Researcher: The target is an EthD domain-containing protein from Candidatus Schekmanbacteria, possibly one domain of a longer chain.

Target sequence: MLNIIVCYRLKPEVTNEEYEKYFKQEKYPLVMSFPSVNTFKLNRVMETLEGKGTADYVGVLEIESLASYQRDRETIEFQEFLSKWITFVEPSSINVSYVEEVRI

Starting nanobody: QVQLVESGGGSVQPGGSLRLSCVVSGYTSDDYPVGWFRQVPGKGLEWVSGILVKDDYTYYADSVKGRFTISQDNAKNTVYLQMNSLKPEDTAMYYCAAVELSPRSPGKFKYWGKGTQVTVSS

The predicted pose of the binder on its target:
């Protein structure tokens, strides 16, 4: 299973309520409209149990392939979404990983 | 009233370099993304690179990562695209565009320049 893991903090002036409203109304429907995206889950970090807390949210995006995801990223529609999304988040906090499930 | 004007295009050999400029006028705020796009005749518009001016945050299409660098000079209201290691497939008309952000509107690229031609051939 191939996933994109996106970790980030919100800008100080952005509340969780404001961001999650944007997510539900705009981000989720739009991201799910891209051909490469199979599922999209947003996780709010409730508490950092150990170590340094570096994220407010963890997004998990299941994709068809890295190549198809990269094609979607280069569309004007994706870049318009990205341009709005990054106004909610601290850009220096953004961490994006392409990951593969390690099966037992 | 917002206007964007590109310059710096021209002809170069493969492996060469060019620096494109996008002068932005009519803005009263610095909280907007600026993007570079390109178009080969008969093909669709392709996103190249973007910068969020307020945060100085930059990002790139995979096809140009490591070769192109977007930057800004706020004193001159100018966004630059430094293009190194140019290839024939980089030949296109290059446009800069700006998004006007508001709390209640989508982040659309609303303002566009007229373009500057880049030609890479031997």
């Amino acid at each position: 299973m191939l996933n994109i893991i996106v970790c980030y903090r919100l800008k100080p002036e952005v509340t969780n309520e404001e961001y999650e409203k944007y997510f539900k109304q705009e981000k989720y429907p739009l991201v799910m409209s891209f051909p490469s995206v199979n599922t999209f889950k947003l996780n709010r970090v409730m508490e950092t149990l150990e170590g340094k807390g570096t994220a407010d949210y963890v997004g998990v995006l299941e994709i068809e392939s890295l190549a198809s995801y990269q094609r979607d990223r280069e569309t004007i529609e994706f870049q318009e979404f990205l341009s709005k999304w990054i106004t909610f988040v601290e850009p220096s906090s953004i961490n994006v990983s392409y990951v593969e499930e390690v099966r037992i | 009233q917002v206007q964007l004007v590109e310059s710096g295009g021209g002809s170069v050999q493969p492996g060469g370099s060019l620096r494109l400029s996008c002068v932005v006028s009519g803005y009263t705020s610095d909280d907007y993304p600026v993007g570079w796009f390109r178009q080969v005749p008969g093909k669709g518009l392709e996103w190249v690179s973007g910068i969020l001016v307020k945060d100085d945050y930059t990002y790139y299409a995979d096809s140009v990562k490591g070769r192109f660098t977007i930057s800004q000079d706020n004193a001159k209201n100018t966004v630059y695209l430094q293009m190194n290691s140019l290839k024939p497939e980089d030949t296109a008309m290059y446009y800069c565009a700006a998004v006007e952000l508001s709390p209640r509107s989508p982040g659309k690229f609303k303002y566009w320049g007229k373009g500057t031609q880049v030609t890479v051939s031997s």

Which site are we considering?

Modeller: A mostly helical patch running from target Q70 to I94. Numbering is sequential along each chain, with no antibody scheme. All structures and binding effects here are computed predictions, not experimental findings. Each candidate is compared with the baseline, the best design so far.

Researcher: The starting nanobody has no reliable pose, so G107 in its CDR3 has no known partner. Would G107N make the binder better?

Modeller: Probably not; it looks worse. The asparagine version has no dependable placement either, so contacts cannot explain the drop.

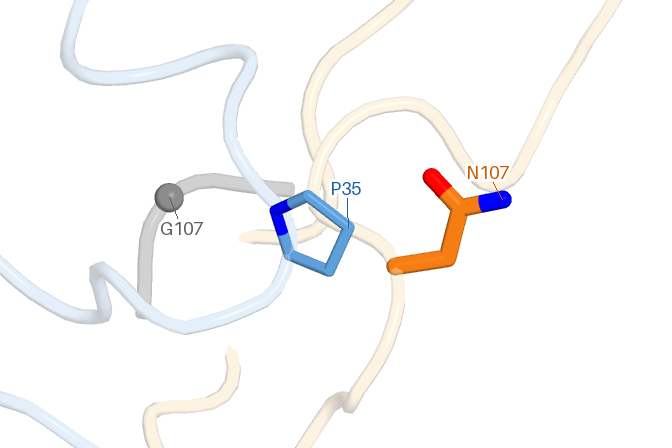
G107N near target P35, with the old side chain gray, the new one orange and the target's residues blue. Here and below, any dashes link polar atoms that lie close in one sampled model; the text counts only contacts that most of the models share.

Researcher: Binder L101, also in CDR3, has no assignable contacts. Is it true that L101S would leave binding unaffected?

Modeller: No, predicted binding drops. Serine trades a hydrophobic side chain for a small polar one, and the pose stays uncertain.

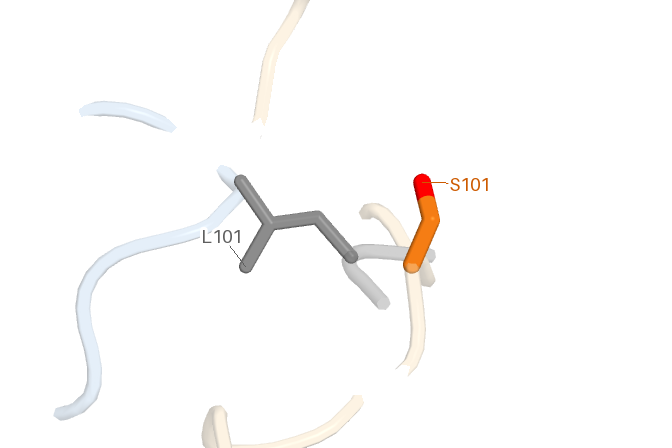
L101S, with no target residue close enough to draw.

Researcher: What is the expected effect of L101N at that same position?

Modeller: It is expected to diminish binding, again without a trustworthy pose. Two polar replacements faring worse suggests that leucine's hydrophobicity is useful.

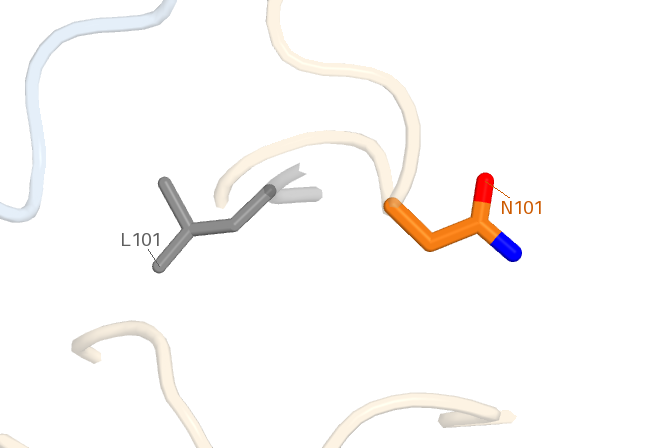
L101N, with no target residue within drawing range.

Researcher: Binder Y59 in CDR2, like G107, has no established partner. Is Y59E/G107L an upgrade?

Modeller: No, a predicted downgrade. The binder still finds no convincing position, and the two edits cannot be judged separately. The starting design remains the baseline.

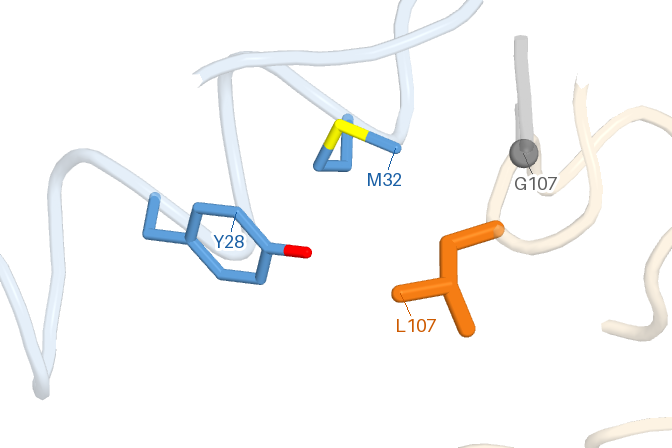
G107L beside target Y28 and M32.

Researcher: Evaluate P106S against the baseline. This CDR3 proline has no defined contacts either.

Modeller: It probably outperforms the baseline by a wide margin, and is carried forward. A credible pose emerges, with S106 grazing target K84. So light a contact hardly explains the gain. Replacing proline frees the backbone and restores an amide hydrogen, which may let the loop fit the helix.

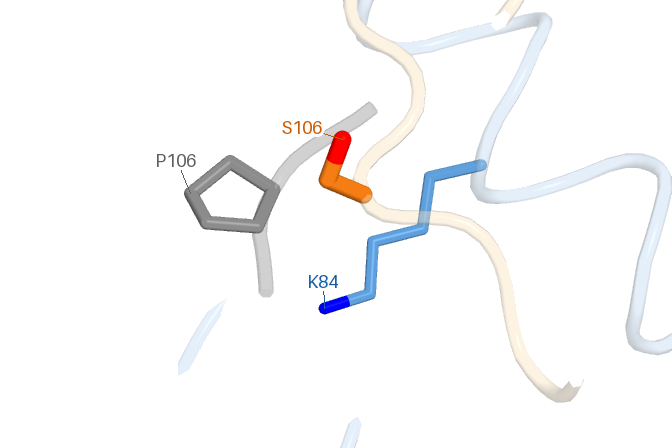
P106S beside target K84.

Researcher: Binder Y59 now brushes target R73 and Q79, while R104 in CDR3 makes no consistent contact. Would Y59F/R104W make the binder better?

Modeller: Probably not; it looks much worse, and the pose becomes unreliable. One edit removes a hydroxyl and the other swaps a charge for a bulky ring system. Either could be responsible.

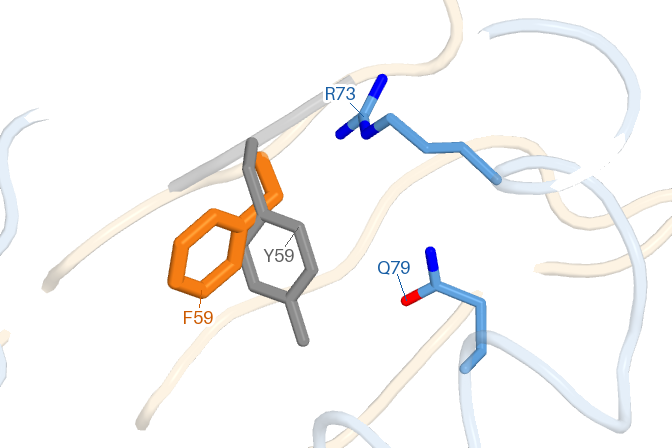
Y59F with target R73 and Q79.

Researcher: Binder P33 in CDR1 only skims target S83. Is it true that P33K would leave binding unaffected?

Modeller: No, predicted binding rises sharply, making this the baseline. K33 hydrogen-bonds to the backbone of target Q79 and to S83, and also rests against S83. Elsewhere, binder E46 meets target E74, binder Y59 hydrogen-bonds to Q79, and binder L101 settles on S83. Lysine's long reach and donor tip seem to anchor the binder to oxygens on the helix.

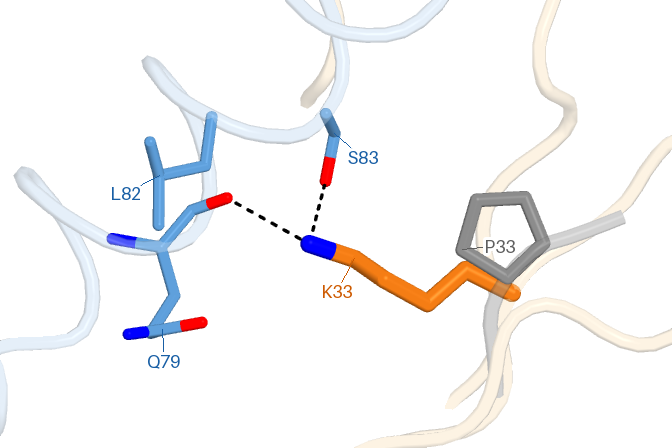
P33K with target Q79, L82 and S83.

Researcher: Binder V99 in CDR3 sits against target S83. What is the expected effect of V99A?

Modeller: Essentially none is expected, so valine stays. Alanine scarcely reaches S83, but the backbone of binder G107 gains a hydrogen bond to it, perhaps offsetting the lost packing.

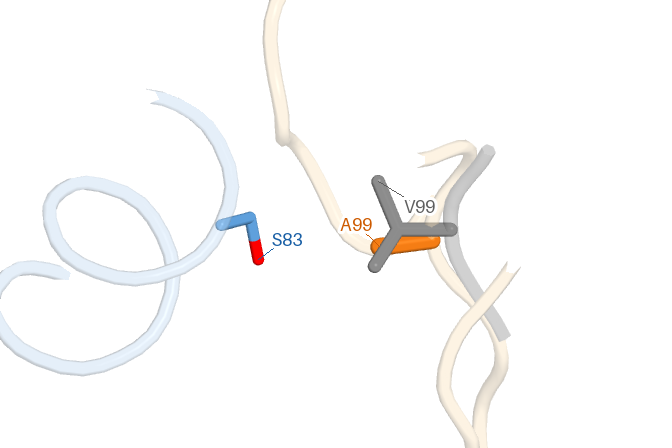
V99A beside target S83.

Researcher: Binder D55 in CDR2 lies against target P91. Is D55L an upgrade?

Modeller: No, a predicted downgrade. Leucine still contacts P91, and the backbone of binder D62 gains a hydrogen bond to target E74. However, binder K33, E46 and W47 lose their packing against target S83, E74 and R73, respectively. The more hydrophobic residue may shift how the whole binder sits.

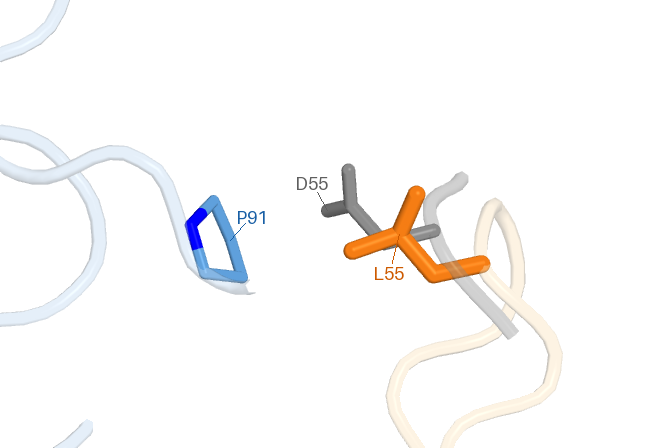
D55L beside target P91.

Researcher: Evaluate D55W/S102M against the baseline, where D55 contacts target P91 and CDR3's S102 lightly touches target T87.

Modeller: It probably underperforms the baseline badly. Both new residues keep those contacts, while binder K33 gains a hydrogen bond to target Q79 and the D62 backbone gains one to E74. The same three packing contacts disappear as with D55L. That hints at a similar shift from a large hydrophobe at 55, though methionine may share the blame.

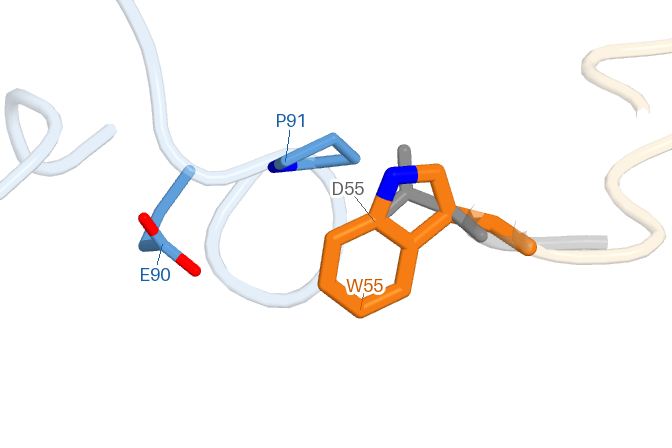
D55W with target E90 and P91.

Researcher: Binder Y59 hydrogen-bonds to target Q79, and E100 in CDR3 has no lasting contact. Would Y59T/E100D make the binder better?

Modeller: Probably, yes, and it becomes the baseline. Neither new residue holds a steady contact, but binder L101 now also lies against target T87. Binder K33 gives up its bond to the Q79 backbone and its S83 packing, though it still hydrogen-bonds to both residues. The backbone of binder P103 loses a bond to target K84. These contacts don't readily explain the gain, and neither edit can be credited alone.

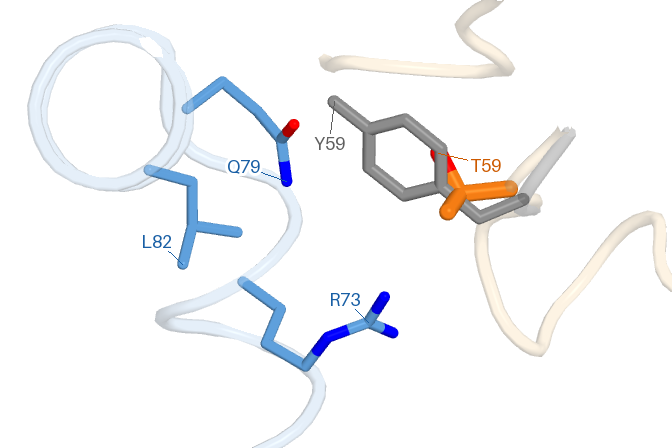
Y59T with target R73, Q79 and L82.

Researcher: Binder K33 bonds to target Q79 and S83, while T59 has no regular partner. Is it true that K33H/T59Y would leave binding unaffected?

Modeller: No, predicted binding drops. Tyrosine regains its hydrogen bond to Q79, but histidine bonds only to S83. It may be too short to bridge both, although restoring tyrosine could also contribute to the loss.

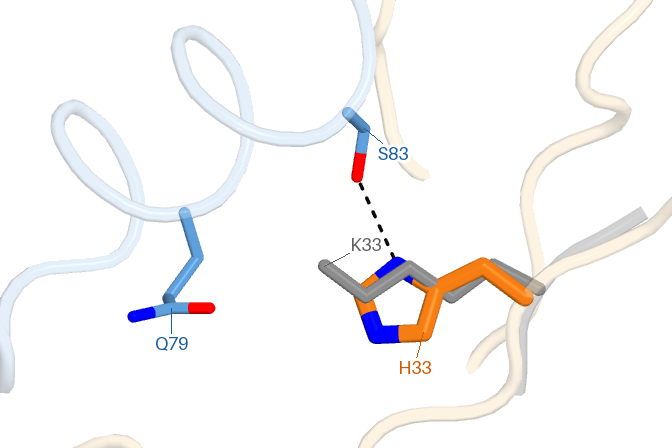
K33H with target Q79 and S83.

Researcher: Binder L101 nestles against target S83, I86 and T87, and the backbone of S105 in CDR3 hydrogen-bonds to target K84. What is the expected effect of L101I/S105I?

Modeller: It is expected to diminish binding greatly, leaving no dependable pose. Isoleucine branches right next to the backbone, which could spoil the fit at 101 or the loop's shape at 105. This pair cannot tell us which.

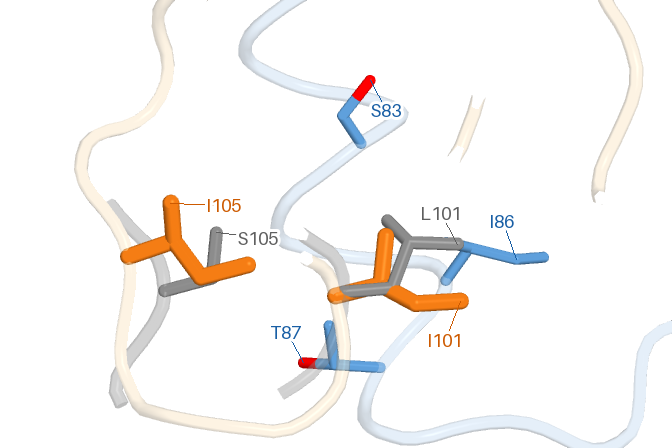
L101I/S105I with target S83, I86 and T87.

Researcher: Is K33R an upgrade on the lysine that hydrogen-bonds to target Q79 and S83?

Modeller: No, more of a sidegrade in the predictions, so lysine stays. Arginine keeps both bonds and adds one to the Q79 backbone. Either long, positively charged donor appears to do the job.

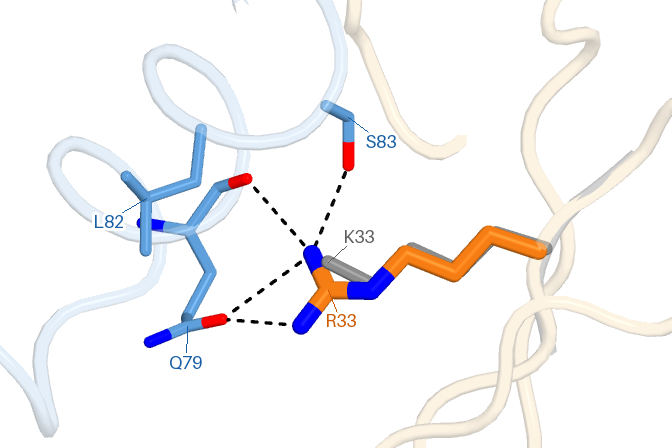
K33R with target Q79, L82 and S83.

Researcher: Evaluate L101N against the present baseline, where the leucine covers target S83, I86 and T87.

Modeller: It probably falls far short, and the binder can no longer be placed with confidence. Asparagine is close to leucine in size but polar, so it likely suits I86 and the methyl of T87 poorly. This single edit agrees with the earlier losses at 101.

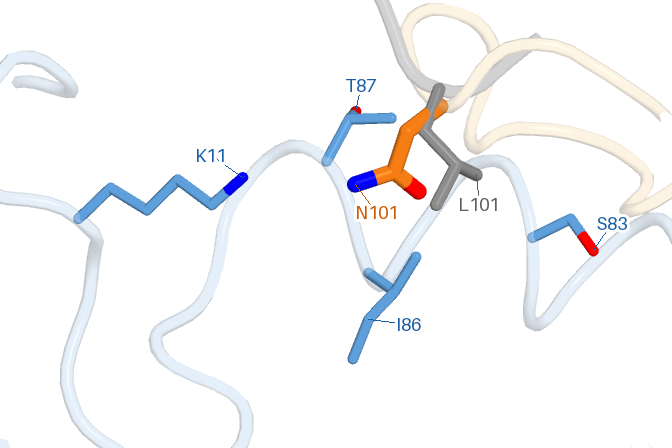
L101N with target K11, S83, I86 and T87.

Researcher: Binder L52 in CDR2 leans on target I86 and P91. Would L52I make the binder better?

Modeller: Probably not; it looks unchanged, and leucine stays. Isoleucine touches the same two residues, suggesting that this nonpolar spot accepts either shape.

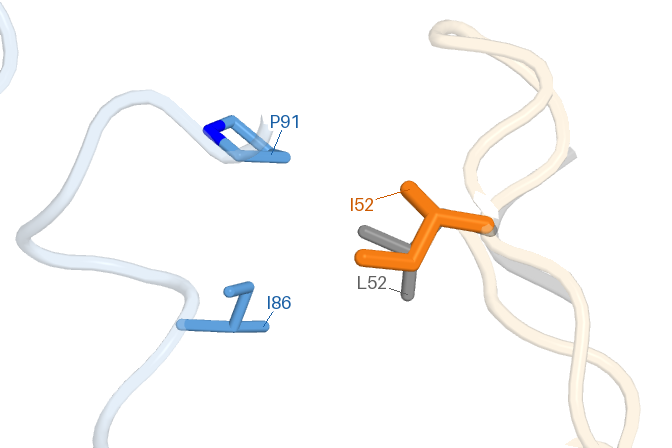
L52I with target I86 and P91.

Researcher: Which design comes out best overall?

Modeller: The one carrying P33K/Y59T/E100D/P106S. It is predicted to bind far better than the start, with a confidently modelled interface.

Final sequence: QVQLVESGGGSVQPGGSLRLSCVVSGYTSDDYKVGWFRQVPGKGLEWVSGILVKDDYTTYADSVKGRFTISQDNAKNTVYLQMNSLKPEDTAMYYCAAVDLSPRSSGKFKYWGKGTQVTVSS

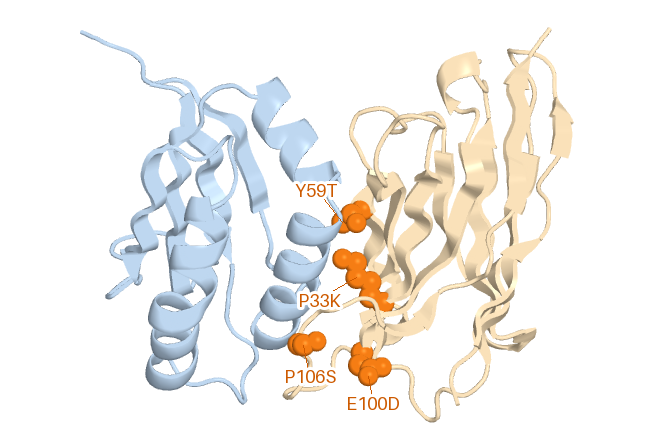
The final complex, with the target pale blue, the binder pale orange and side chains that differ from the start as orange spheres.

Researcher: What does this target want from a binder?

Modeller: The predictions favor a long, positive donor, lysine or arginine, at binder position 33, bridging target Q79 and S83. Beside that they favor hydrophobic cover: binder L101 over target S83, I86 and T87, and leucine or isoleucine at 52 against I86 and P91, which binder D55 and Y57 also touch.

In CDR3, serine is favored over proline at 106, and valine or alanine serves at 99. The binder's S105 backbone bonds to target K84, K108 forms a salt bridge with E80, and F109 contacts Q79 and E80. The framework contributes too, with F37 and W112 on target I76, and W47 on R73, E74 and Q79, though these positions are untested. T59 and D100 are favored as a pair, despite lacking steady contacts.

The predictions argue against polar replacements at 101, large hydrophobes at 55 and the tested edits at 107. They also discourage judging an edit by one new hydrogen bond, since several candidates gain one without improving.